# Mutating a minibinder against a YdhG-like protein

Our target was the YdhG-like domain-containing protein from [Clostridium] methylpentosum DSM 5476.

Target sequence: MNQIWNHLDQNQPPSPEAVSASVGSPLWDALCRFAEEQFGAKPLFEYSRCCVPGWNLKYKKAGRSLCTLYPMKGFFTALVVIGERERPETELILPTLTPYLQTLYRDTKTGMGQKWLMIEVREEAVLQDVKQLIAIRRGAPSLSRGKK

Starting minibinder: SLEELKEEIFEEIEEAYKEARRRRKLSKEQADELEDIYEDIGQKVQFAKNAGQIREYLKEFKREIRKLAQ

The two are predicted to dock like this:
């Protein structure tokens, strides 16, 4: 079924409802609720040519990006940045995450001390992994706060 | 090659970031914003498809850094 919203049209900013309908996955709605309800993060829709072109949904809290969600058809991609601040806790829990996440983490190159994890969320188990990674992002100390 | 360019640009970004952080005039909010800008440019360069995009992203990064300094 064709969607009425075109995520590639920068002149047509989305509504949350149009994006949800276009994605067509309850996992999308579940992640959005998690970010908003668990952390009070506000949705920010942005148009970008980077990574996956088109409109995306960014969640930020206290000046830090928690994740960027790229709408797809029937699934979505979640970008979660794991940097030096997140690495110790992430690697501690990594053996408990899905084999998909373990492989993705190992195979993602590090640039500027960061891993840009592009996570295809197609099943509930992967959604739970993403939730844990977002929680690590929210809890990691800011470098500006780390020393007095 | 494109990968070699990315590595060179990553070094330039890291130096600009360290310089901006070293300036102790940033408020806590500005320092947090600097971290977001740094992560954002790293993402854009990492996934850039050609040198033109990288150069455009670098210009955007420099503009954002200047805005922080007022």

Every structure and every change in binding here came from computation, and none was measured.

## Q43F/Q46M

Let's begin with a double mutant in the binder's second helix, Q43F/Q46M, which improved predicted binding over the start. Q43 had rested against target C51, L79 and W116 and hydrogen-bonded to Y70. Phenylalanine gave up that bond, kept the packing and reached target M118, while M46 lay against W116 as glutamine had.

Nearby, binder E39 gained a backbone hydrogen bond to target W116, although binder F47 lost W116 and M118, and binder E35 lost its salt bridge to target R85. Nonpolar side chains probably suited this greasy patch, but we can't divide the credit. Both mutations were carried forward.

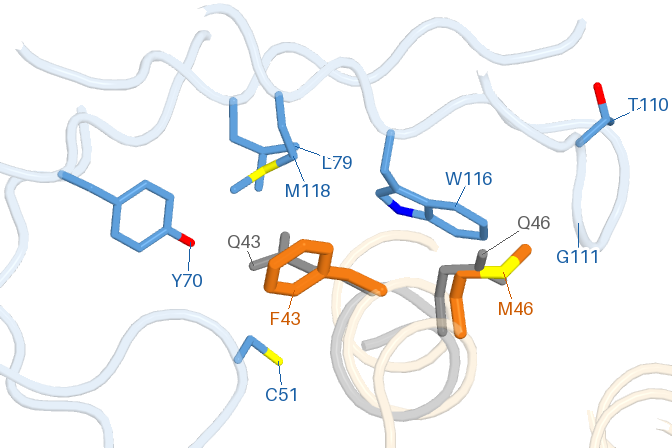
Q43F/Q46M near target C51, Y70, L79, W116 and M118, with old side chains in gray, new ones in orange and target residues in blue. Here and below, any dashes link polar atoms that lie close in one sampled model; the discussion ignores those that don't recur across predictions.

## D32I

Predicted affinity increased again with D32I, earlier in the same helix. In the best design so far, the aspartate had leaned on target R64 without forming a salt bridge. Isoleucine settled against the target's loop at G63, and R64 paired with binder E35, while binder Y38 lost touch with target Q114. Glycine leaves the backbone exposed, which may have offered isoleucine a surface to cover. D32I was kept.

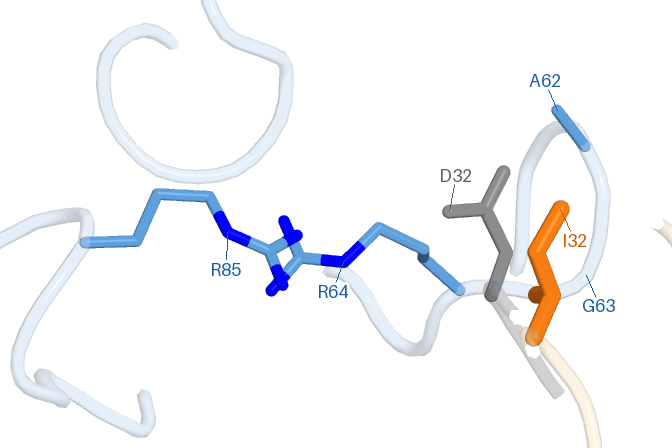
D32I beside target A62, G63, R64 and R85.

## M46Y

The M46Y mutant came out behind in the prediction. Like methionine, tyrosine touched target K109 and W116, and it even added a hydrogen bond to the K109 backbone. But binder E39 lost its backbone bond to W116, and binder E35 its bridge to target R64. Perhaps the rigid ring fitted only by shifting the helix. M46 stayed.

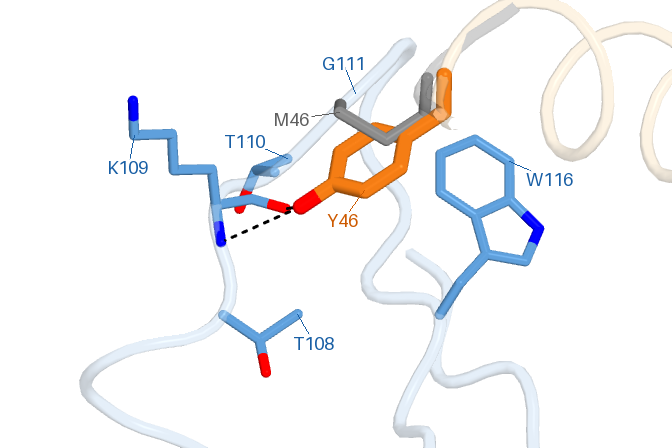
M46Y with target K109, T110, G111 and W116.

## D36Y

D36Y, also in helix 2, reduced predicted binding. Aspartate had formed a salt bridge with target K60; tyrosine instead lay across K60, G63 and R64 and hydrogen-bonded to the G63 backbone. The same binder E35 and E39 bonds disappeared, along with binder E14's contact with target M112. The extra surface apparently did not repay the lost charge pair and those other changes, and D36 remained.

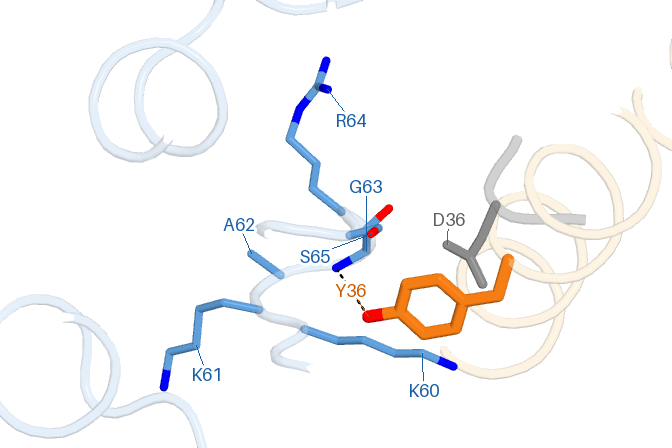
D36Y next to target K60, G63 and R64.

## E14W/E39Q

The calculation strongly disfavored E14W/E39Q. In helix 1, E14 had touched target M112, whereas tryptophan found no lasting partner. In helix 2, E39 had bridged to target R64 and R137, rested on V81 and made the backbone bond to W116. Glutamine only grazed target Q114, W116 and R137. Binder E35 also let go of R64, and binder M46 of target K109.

Removing a negative charge beside arginines is a plausible cause, but the tryptophan could have contributed too. Neither mutation was kept.

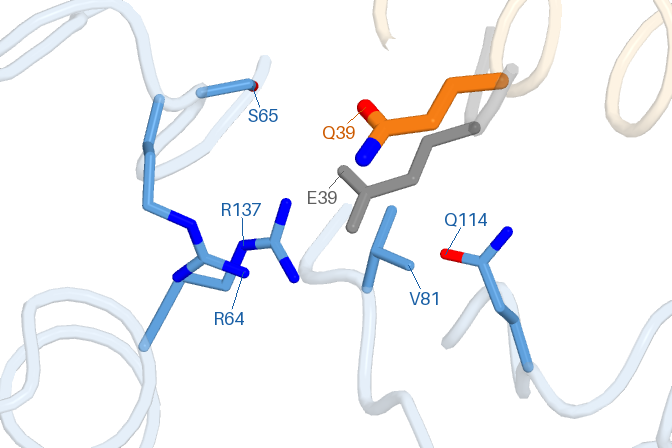
E39Q among target R64, V81, Q114 and R137.

## F43A

With F43A, predicted binding was essentially unchanged. Phenylalanine had covered target C51, L79, W116 and M118, and alanine reached only W116. Binder F10 picked up a contact with W116, which may have compensated. So the large ring was dispensable here, and we should be wary of crediting it for the first mutant's gain. The best design so far retained F43.

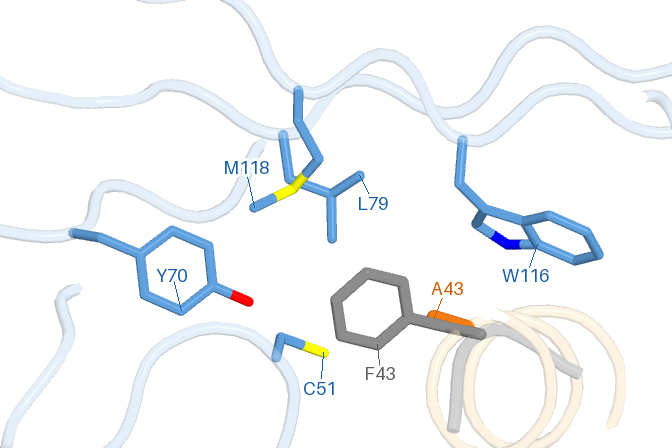
F43A facing target C51, L79, W116 and M118.

## E14F

Back in helix 1, predicted affinity decreased with E14F. Glutamate's contact with target M112 vanished, phenylalanine made no stable contact of its own, and binder E35 parted from target R64. As with tryptophan, an aromatic ring here found nothing on the target to hold. The mutant was set aside.

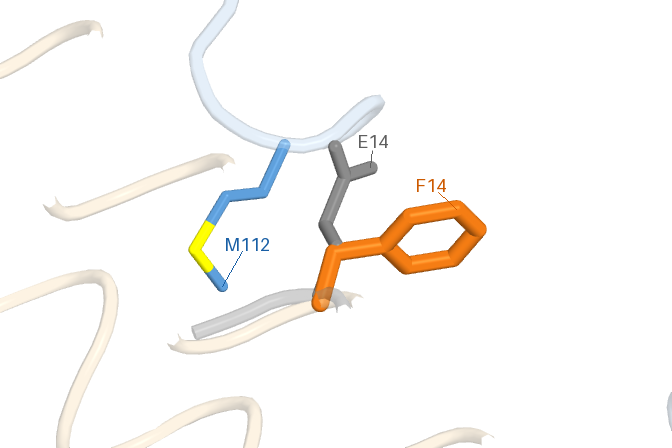
E14F and target M112.

## K44F

K44F, in helix 2, was disfavored by the calculation. Lysine and phenylalanine both lay against target C50, so the ring acquired no new partner. Meanwhile, binder E35 lost target R64 and binder M46 lost target K109, suggesting that the bulk altered how the helix sat. Lysine stayed.

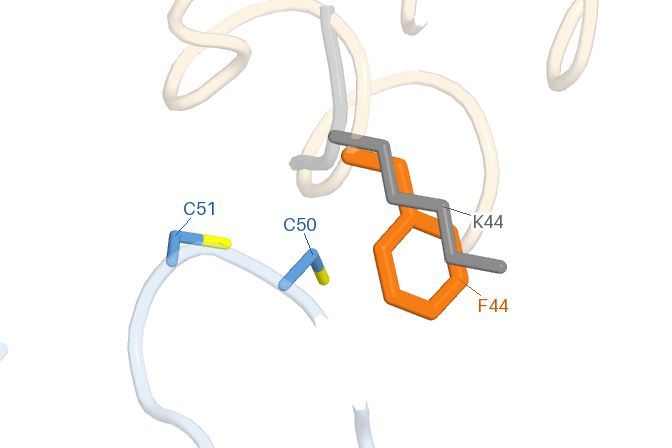
K44F beside target C50 and C51.

## E14A

E14A came out about level in the prediction. Alanine also lost glutamate's contact with target M112, but the rest of the interface held. Compare that with phenylalanine: losing M112 could hardly have been the whole problem, and the aromatic bulk was the likelier cost. With no clear gain, E14 remained.

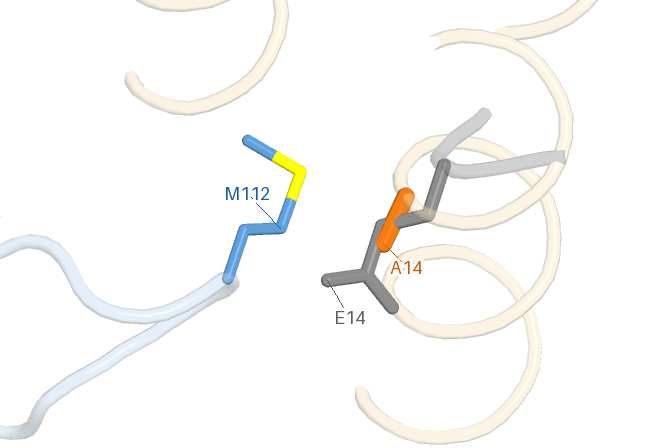
E14A and target M112.

## Y38L

The calculation favored Y38L, in helix 2. Both side chains nestled against target M112, and leucine may simply have fitted that methionine better, though the contacts alone don't explain the gain. Notice that the bridge from binder E35 to target R64 disappeared here too, so its loss was a doubtful explanation for the earlier setbacks. Y38L joined the best design so far.

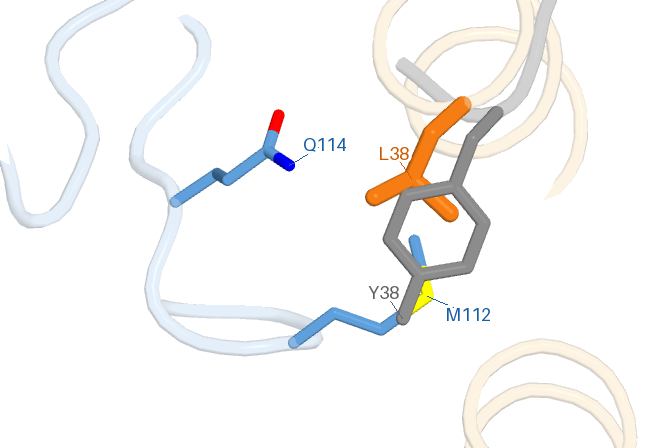
Y38L with target M112 and Q114.

## R21K/I32D

Predicted binding was reduced in the R21K/I32D mutant. At position 21 in helix 1, neither arginine nor lysine held on to the target. Restoring aspartate at 32 replaced the packing against target G63 with glancing contacts to A62, G63 and R85, although binder D36 gained a hydrogen bond to the backbone of target S65. This agreed with the earlier preference for isoleucine, without ruling out an effect of R21K. Both mutations were dropped.

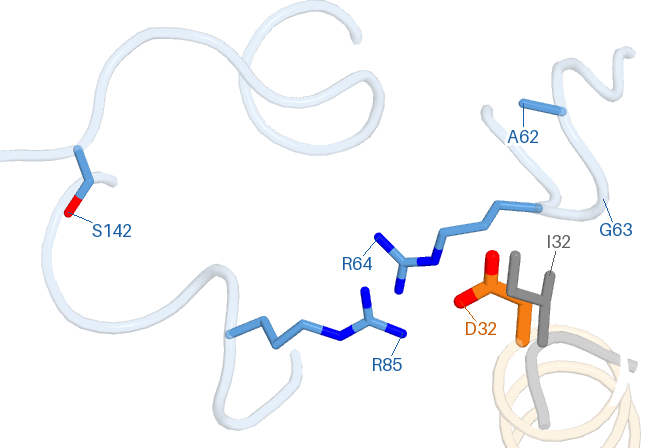
I32D near target A62, G63 and R85.

## F10L/Y17M

F10L/Y17M, a pair in helix 1, fell behind in the prediction. F10 had spanned target G111 and M112, while the smaller leucine reached only M112. Position 17 had no persistent target contact before or after, and binder E35 gained a salt bridge to target R85. Thinner coverage of the loop may have mattered, as might a change within the binder from Y17M. Neither was adopted.

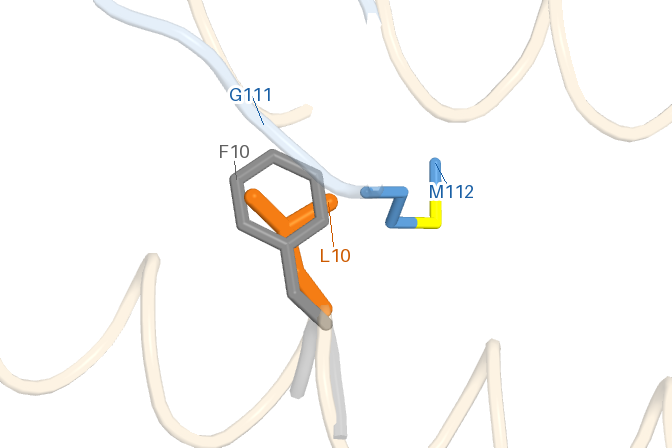
F10L against target G111 and M112.

## D40E/M46L

Predicted affinity decreased sharply with D40E/M46L, conservative as these helix 2 mutations look. Either acid at position 40 merely brushed target K58. Leucine at 46 kept target W116 but lost K109, perhaps because its branched side chain lacks methionine's reach. That modest change doesn't fully explain so large a drop, and neither mutation was tried alone. D40 and M46 stayed.

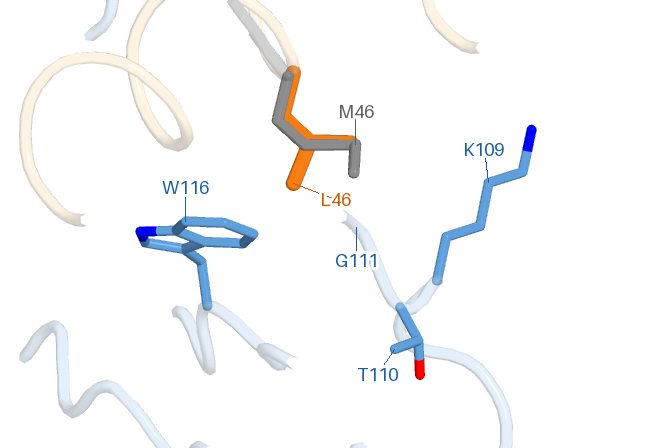
M46L with target K109 and W116.

## E11S/K18N

The calculation was largely indifferent to E11S/K18N. Neither helix 1 position engaged the target consistently, with the old side chains or the new, so their charges seemed to matter little to the interface. The pair was not carried forward.

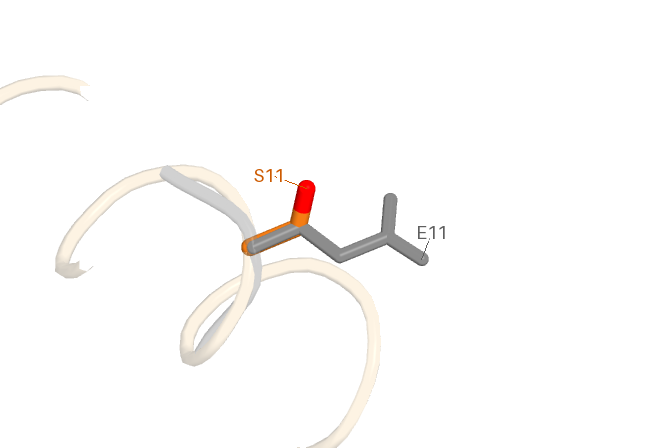
E11S, with no target residue close enough to draw.

## E4A

E4A left predicted binding about the same. Near the start of helix 1, glutamate had no regular partner on the target, and alanine gained none. The best design so far stood.

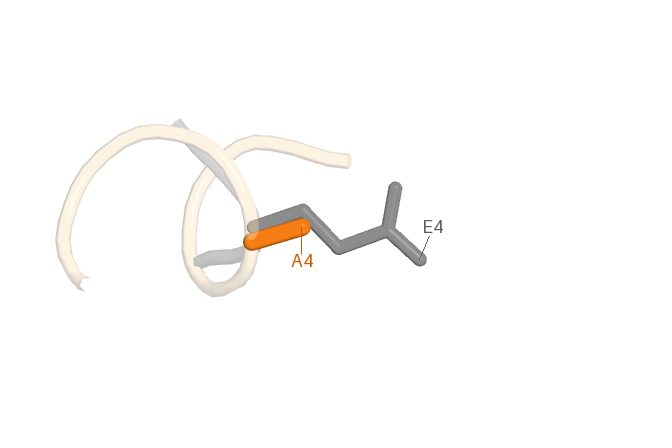
E4A, with no target residue within drawing range.

## Y57F

Over in helix 3, Y57F made no clear difference to predicted affinity. Tyrosine had skimmed target C50, and phenylalanine, lacking the hydroxyl, sat more firmly against it. That closer contact brought no evident benefit, and Y57 remained.

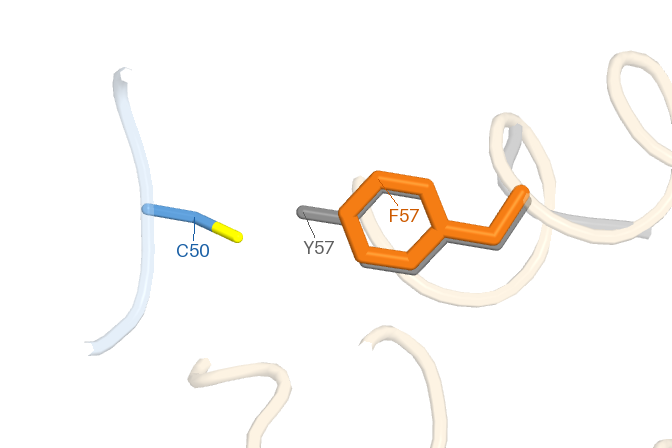
Y57F beside target C50.

## I54V

I54V, also in helix 3, was neither favored nor disfavored by the calculation. Neither isoleucine nor the shorter valine made lasting contact with the target, so there was presumably little to gain or lose. I54 was retained.

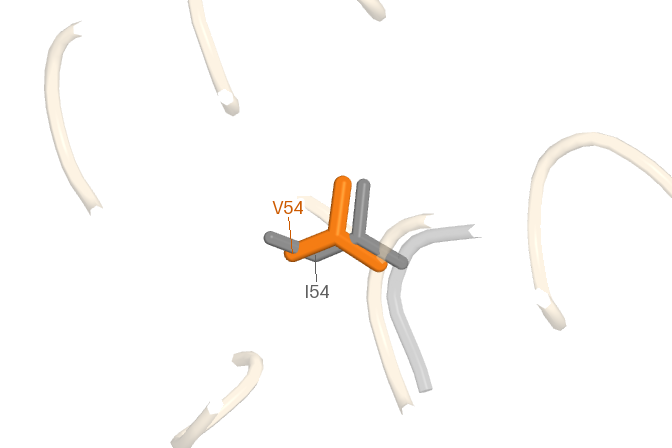
I54V, with no target residue near enough to show.

## What the predictions favored

The best design overall was the one reached with Y38L. It carried D32I/Y38L/Q43F/Q46M and came out far ahead of the start in the prediction, with a confidently modelled interface.

Final sequence: SLEELKEEIFEEIEEAYKEARRRRKLSKEQAIELEDILEDIGFKVMFAKNAGQIREYLKEFKREIRKLAQ

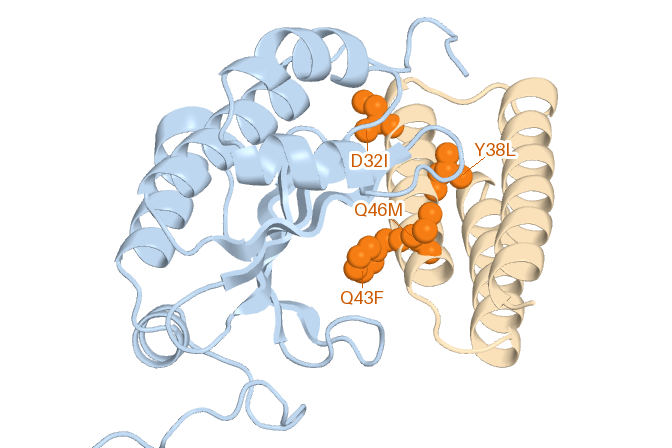
The final complex, with the target in pale blue, the binder in pale orange and side chains that differ from the start as orange spheres.

So what did this target want? The predictions favored a second helix that combined nonpolar packing with well-placed acids. On the nonpolar side, that meant isoleucine at 32 against target G63, leucine at 38 against M112, and flexible methionine at 46 across K109 and W116. Binder F43 and F47 covered the patch around target C51 and M118, although alanine served about as well at 43. From helix 1, F10 and I13 also leaned on target M112.

As for the acids, binder D36 paired with target K60, and binder E39 with target R137. Both appeared worth preserving, though the evidence for E39, like that for F10, came from a double mutant.

The mutations at binder positions 4, 11, 18, 54 and 57 changed little. What the predictions advised against was aromatic bulk at 14, 36, 44 or 46, aspartate at 32, and the D40E/M46L pair. Even where a bigger side chain made new contacts, preserving the fit of its neighbors seemed to count for more.